Designing an antibody Fv against an archaeal RelE/ParE toxin

The target is an archaeal toxin of the RelE/ParE family, part of a type II toxin-antitoxin system. Its binding site spans strands rich in basic side chains, a loop bearing tyrosine and tryptophan, and a neighbouring helix.

Target sequence: MWELKETEEFEVQFHRLSGDIQERFEEQFKQVQEDPYSIGKPLGYKWFRELKNGGIRVYYLIYDEQVLVLFVGTSDKKNQQTVINIIKHNLKMFKDFIEKGEKKL

Starting Fv: VH: QVQLQQSGPELEKPGASVKISCKASGYTFTNANMNWVKQSHGKSLEWIGLINPDDGETSYNQKFRGKATLTVDKSSSTAYMDLLSLTSEDSAVYFCARLEDNDNFRDYWGSGTPVTVSS VL: DIELTQSPAIMSASPGEKVTMTCSASSSVIAVHWYQQKSGTSPKRWIYDTSKLASGVPGRFSGSGSGNSYSLTISSVEAEDDATYYCQQALEDPLTFGSGTKVEIK

All structures here are computed, and every gain or loss of binding is a prediction, not a measurement. Numbering is sequential along each chain, and binder residues are labelled VH or VL. Each mutant is made from, and compared with, the best design so far, called the reference.

1. The first mutant has asparagine in place of VH Asp103 and aspartate in place of VL Glu92. Neither original residue holds a steady contact with the target. The pair is predicted to weaken binding greatly, and no reliable complex emerges. The contacts do not explain why such mild changes cost so much.

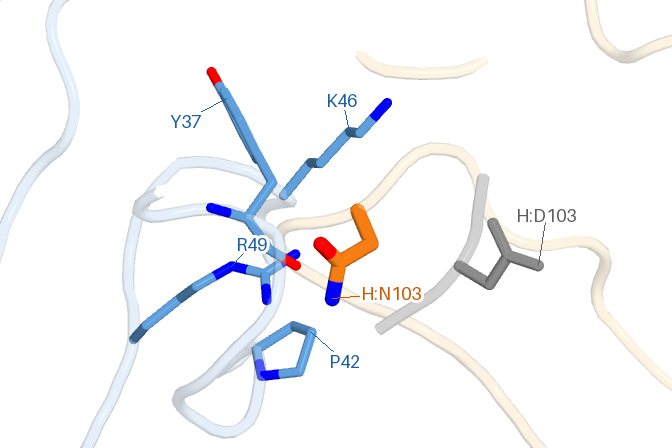
Asparagine in place of VH Asp103, with the old side chain gray, the new one orange, and target Tyr37, Pro42, Lys46 and Arg49 blue. Here and below, any dashes link polar atoms that lie close in one sampled model; a bond that most other predictions lack is treated as absent in the text.

2. Leucine goes in place of VL Ile30, which rests on target Trp47 and Leu91, and aspartate in place of VL Ala90, which lies against target Gly44 and Tyr45. By the model, this mutant is far less likely to bind. It cannot be placed with confidence; burying a charge against the loop may be costly, as may the different branching of leucine.

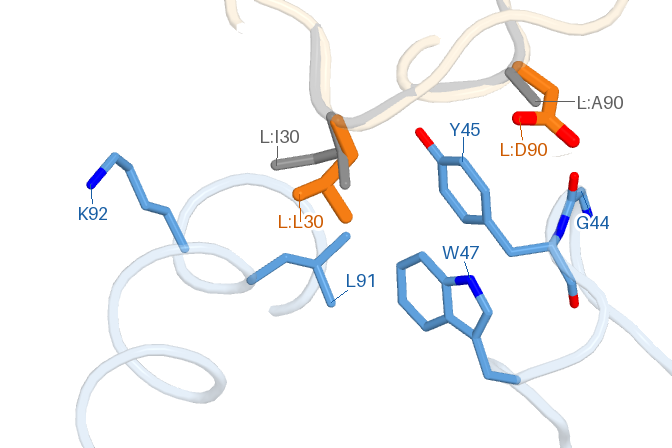
Leucine in place of VL Ile30 and aspartate in place of VL Ala90, with target Gly44, Tyr45, Trp47 and Leu91.

3. Leucine in place of VL Ile30 now comes with histidine in place of VH Glu100 and phenylalanine in place of VL Leu91. The glutamate touches target Pro42 and Leu43 and hydrogen-bonds to the Gly44 backbone, while the VL Leu91 backbone bonds to target Tyr45 and Lys88. Predicted binding falls sharply. No dependable pose results, perhaps because the new rings crowd the target loop.

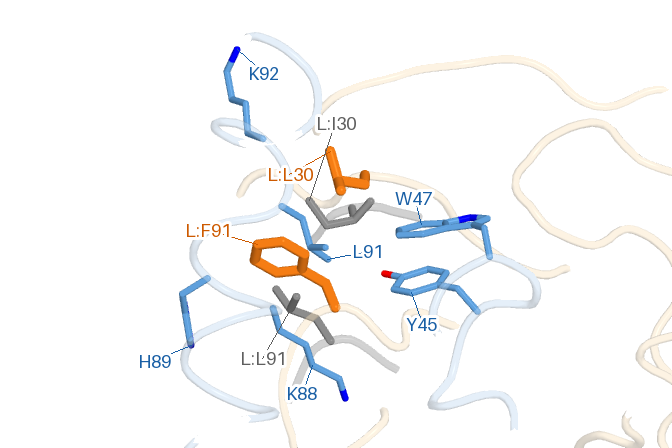
Leucine in place of VL Ile30 and phenylalanine in place of VL Leu91, with target Tyr45, Trp47 and Lys88.

4. This mutant has phenylalanine in place of VH Glu100, glutamate in place of VH Phe105 and valine in place of VL Asp93. VH Phe105 lies across target Pro42, Tyr45 and Lys46, whereas VL Asp93 only grazes target Gln81. The changes are predicted to weaken binding. VH Phe100 still meets the loop but lacks the glutamate's hydrogen bond, and VH Glu105 hardly reaches target Lys46, so lost bonding and aromatic packing are plausible causes.

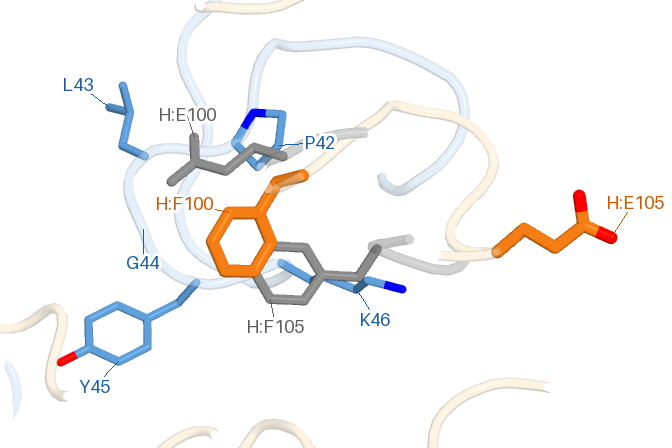
Phenylalanine in place of VH Glu100 and glutamate in place of VH Phe105, with the target loop from Pro42 to Lys46.

5. Glutamate goes in place of VH Asn52 and tyrosine in place of VL Asp93. The old residues merely brush target Lys41 and Gln81, respectively. This pair is predicted to strengthen binding, and both changes enter the reference. VH Glu52 forms salt bridges with target Lys52, Arg57 and Lys77, which probably outweigh repulsion from nearby target Glu50. VL Tyr93 still only brushes target Gln81, so the glutamate looks the likelier cause, though it is not tested alone.

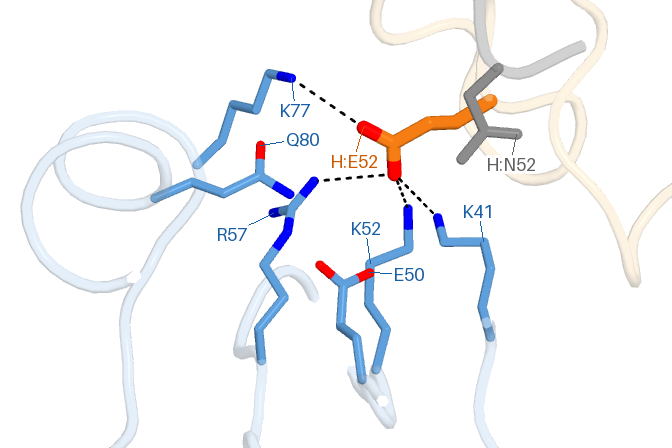
Glutamate in place of VH Asn52, with target Lys41, Glu50, Lys52, Arg57 and Lys77.

6. Next come aspartate in place of VH Asn31, which grazes target Lys41, and glycine in place of VH Asp103, which has no steady partner. The model finds this mutant less likely to bind. VH Asp31 forms no salt bridge, while VH Gly103 gains a backbone hydrogen bond with target Tyr37. These contacts leave the loss unexplained, although glycine may loosen CDR-H3.

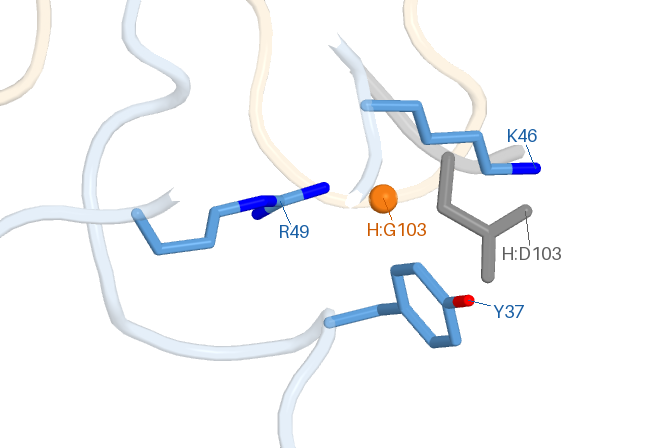
Glycine in place of VH Asp103, with target Tyr37, Lys46 and Arg49.

7. Glutamate stands in place of VH Asp55, a salt-bridge partner of target Lys52, and aspartate in place of VL Tyr93, at the edge of target Gln81. Binding is predicted to weaken. VH Glu55 loses the bridge, and VH Glu52 loses its bridges to target Lys52 and Arg57, although others form elsewhere. One extra methylene may be enough to disturb a closely fitted charge network.

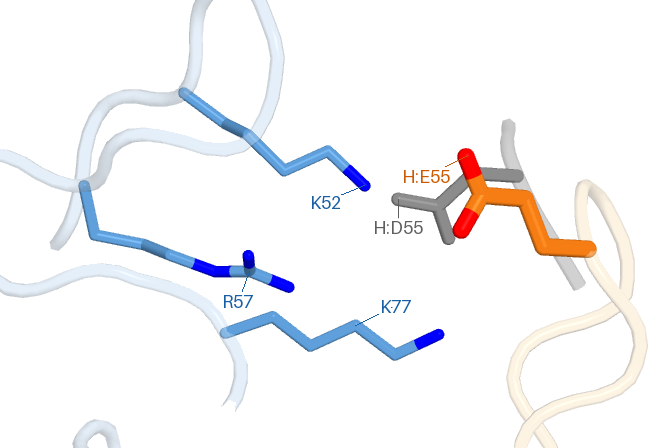
Glutamate in place of VH Asp55, with target Lys52, Arg57 and Lys77.

8. The changes are glycine in place of VH Asp55, valine in place of VH Glu57 and glycine in place of VH Asp101. In that order, the old acids pair with target Lys52, lean on target Lys77, and skim target Pro42 and Arg49. A large loss of binding is predicted. The first two positions lose steady contact, and VH Glu52 no longer bridges to target Lys77. Removing so much negative charge probably leaves the basic patch poorly matched.

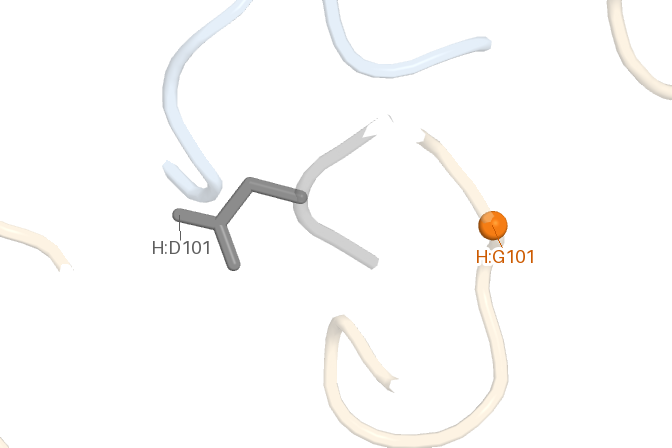
Glycine in place of VH Asp101, with no target residue close enough to draw.

9. Here serine is in place of VH Thr58, lysine in place of VH Glu100 and threonine in place of VL His33. VH Thr58 grazes target Lys77, the glutamate rests on target Pro42, and the histidine hydrogen-bonds to the backbone of target Gly44. The mutant is much less likely to bind, by the model, and its placement is uncertain. Lysine may be repelled by this basic surface, and threonine may be too short to keep the hydrogen bond.

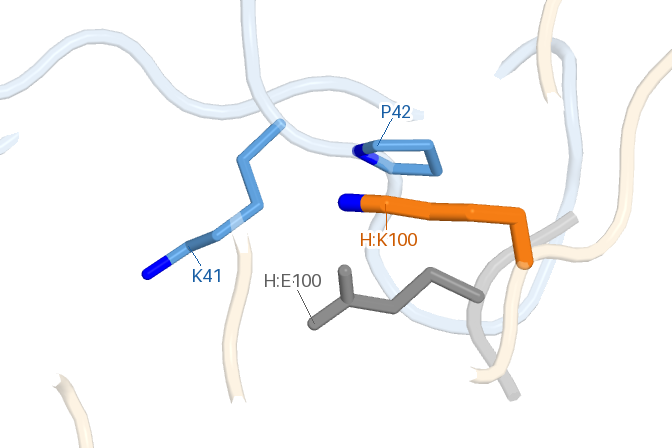
Lysine in place of VH Glu100, with target Lys41 and Pro42.

10. This mutant carries valine in place of VL Ile30, tyrosine in place of VL Leu91 and alanine in place of VL Glu92. In the reference, the isoleucine covers target Tyr45, Trp47 and Leu91; the leucine holds target Lys88, which the glutamate only skims. The set is predicted to weaken binding greatly. VL Tyr91 keeps the leucine's contacts, but VL Val30 reaches only target Leu91, and VH Glu52 loses its bridge to target Lys77. Valine seems too small to span the aromatic patch.

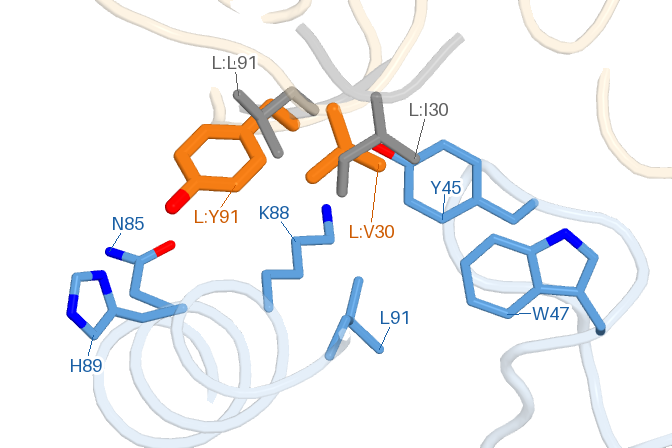
Tyrosine in place of VL Leu91 and valine in place of VL Ile30, with target Tyr45, Trp47, Lys88 and Leu91.

11. Glutamate goes in place of the unpartnered VH Asp103, methionine in place of VL Ile30 on the aromatic patch, and tyrosine in place of VL His33, which bonds to target Gly44. By the model, binding becomes less likely. The Fv shifts: VL Met30 lies on target Asn85, Ile86 and His89, VL Tyr33 has no steady contact, and VH Glu103 meets target Tyr45. The longer VL side chains may not fit the original arrangement.

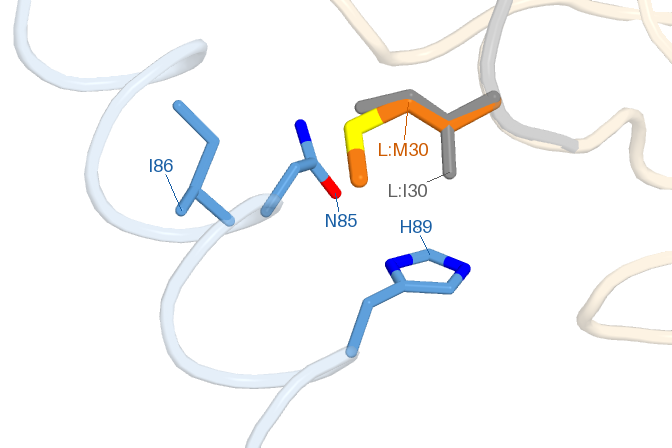
Methionine in place of VL Ile30, with target Asn85, Ile86 and His89.

12. Lysine in place of VH Glu100 is combined with phenylalanine in place of VL Ile30 and methionine in place of VL Asp49. The first two originals sit on target Pro42 and the aromatic patch, and the aspartate hydrogen-bonds to target Trp47. Predicted binding is far weaker. With no trustworthy complex to inspect, charge reversal, crowding and a lost hydrogen bond all remain possible reasons.

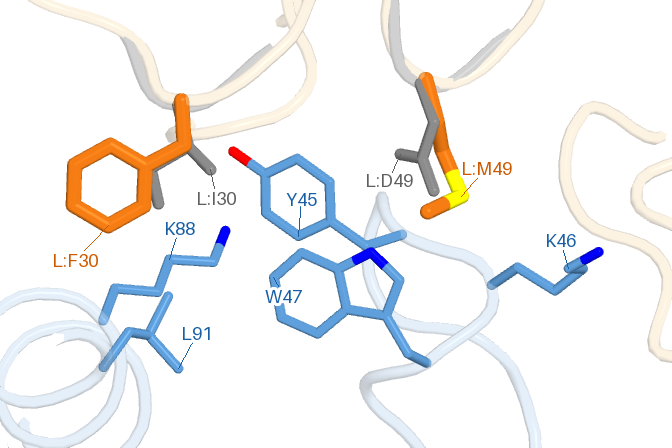
Phenylalanine in place of VL Ile30 and methionine in place of VL Asp49, with target Tyr45, Lys46 and Trp47.

13. Aspartate goes in place of both VL Ile30 and VL Leu91, which lie against the aromatic patch and target Lys88, respectively. The model makes this mutant far less likely to bind and finds no convincing pose. Despite the nearby lysine, this part of the target appears to need nonpolar packing that short, charged side chains cannot supply.

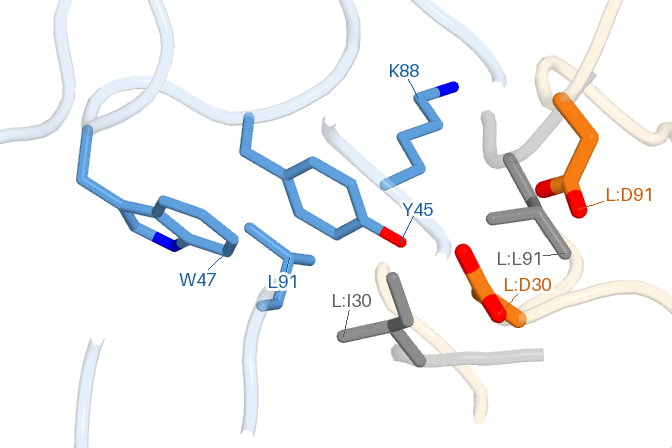
Aspartate in place of VL Leu91 and VL Ile30, with target Tyr45, Trp47, Lys88 and Leu91.

14. Glycine is put in place of VH Asn31, which brushes target Lys41, and tyrosine in place of VH Asp54, which forms a salt bridge with target Lys52. Together they are predicted to weaken binding severely. Neither new residue keeps a steady contact, and VH Glu52 loses its bridge to target Lys77, again suggesting that the CDR-H2 acids work as a group.

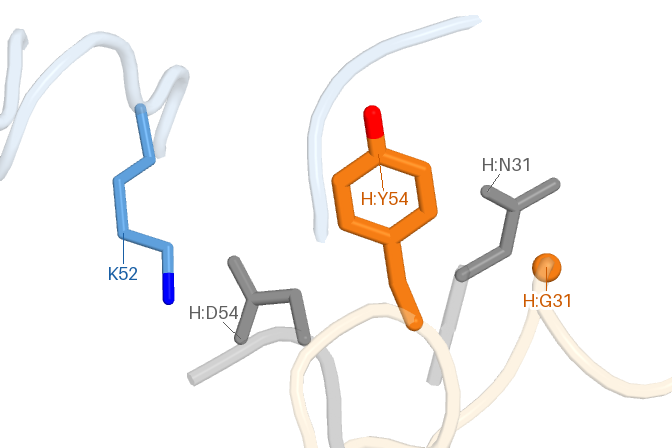
Tyrosine in place of VH Asp54 and glycine in place of VH Asn31, with target Lys52.

15. This mutant has aspartate in place of VH Asn102, asparagine in place of VH Asp103 and proline in place of VL Leu91. VH Asn102 skims target Pro42 and Arg49, VH Asp103 has no steady partner, and the leucine both touches and hydrogen-bonds to target Lys88. Binding is predicted to strengthen, and all three changes are kept. VH Asp102 makes a backbone hydrogen bond to target Arg49, VL Pro91 settles on target Leu43 and Ile84, and VL Ser28 and VL Ile30 now engage target Lys88. Proline may stiffen CDR-L3 while adding nonpolar contact, but no single change can be credited.

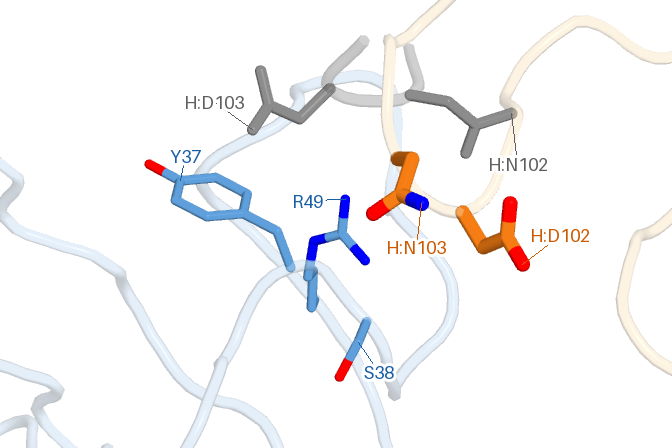
Aspartate in place of VH Asn102 and asparagine in place of VH Asp103, with target Tyr37, Ser38 and Arg49.

Mutant 15 is the best design overall, with a confidently modelled interface and far stronger predicted binding than the start. It carries VH Glu52, VH Asp102, VH Asn103, VL Pro91 and VL Tyr93.

Final Fv: VH: QVQLQQSGPELEKPGASVKISCKASGYTFTNANMNWVKQSHGKSLEWIGLIEPDDGETSYNQKFRGKATLTVDKSSSTAYMDLLSLTSEDSAVYFCARLEDDNNFRDYWGSGTPVTVSS VL: DIELTQSPAIMSASPGEKVTMTCSASSSVIAVHWYQQKSGTSPKRWIYDTSKLASGVPGRFSGSGSGNSYSLTISSVEAEDDATYYCQQAPEYPLTFGSGTKVEIK

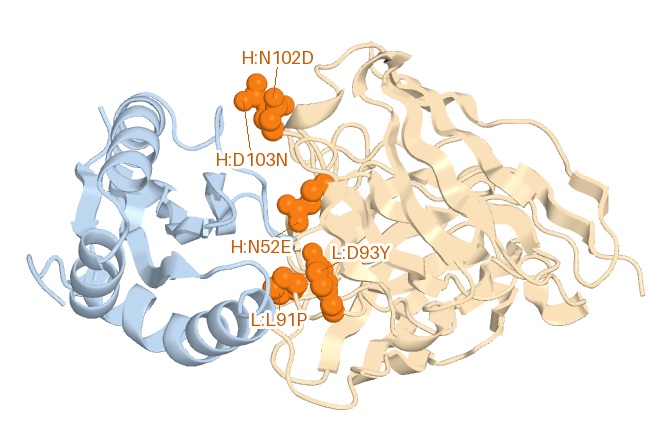
The whole final complex, with the target pale blue, the binder pale orange and side chains that differ from the start as orange spheres.

Against this target, the predictions favor an acidic CDR-H2. VH Glu52, Asp54, Asp55 and Glu57 together form salt bridges with target Lys41, Lys52, Arg57 and Lys77. Length seems to matter as well as charge, with aspartate preferred at VH position 55.

Along the target loop and helix, they favor closely fitted nonpolar side chains: an aromatic ring at VH Phe105, isoleucine at VL position 30 over target Tyr45, Trp47 and Leu91, and a compact proline at VL position 91. Around these, VH Glu100 rests on target Pro42, while VL His33 and VL Asp49 hydrogen-bond to target Gly44 and Trp47, respectively.

They disfavor stripping acids from CDR-H2, replacing VL Ile30, VL His33 or VH Glu100, and putting charge on the nonpolar contacts. Because every mutant combines several changes, each of these single-position preferences remains an inference.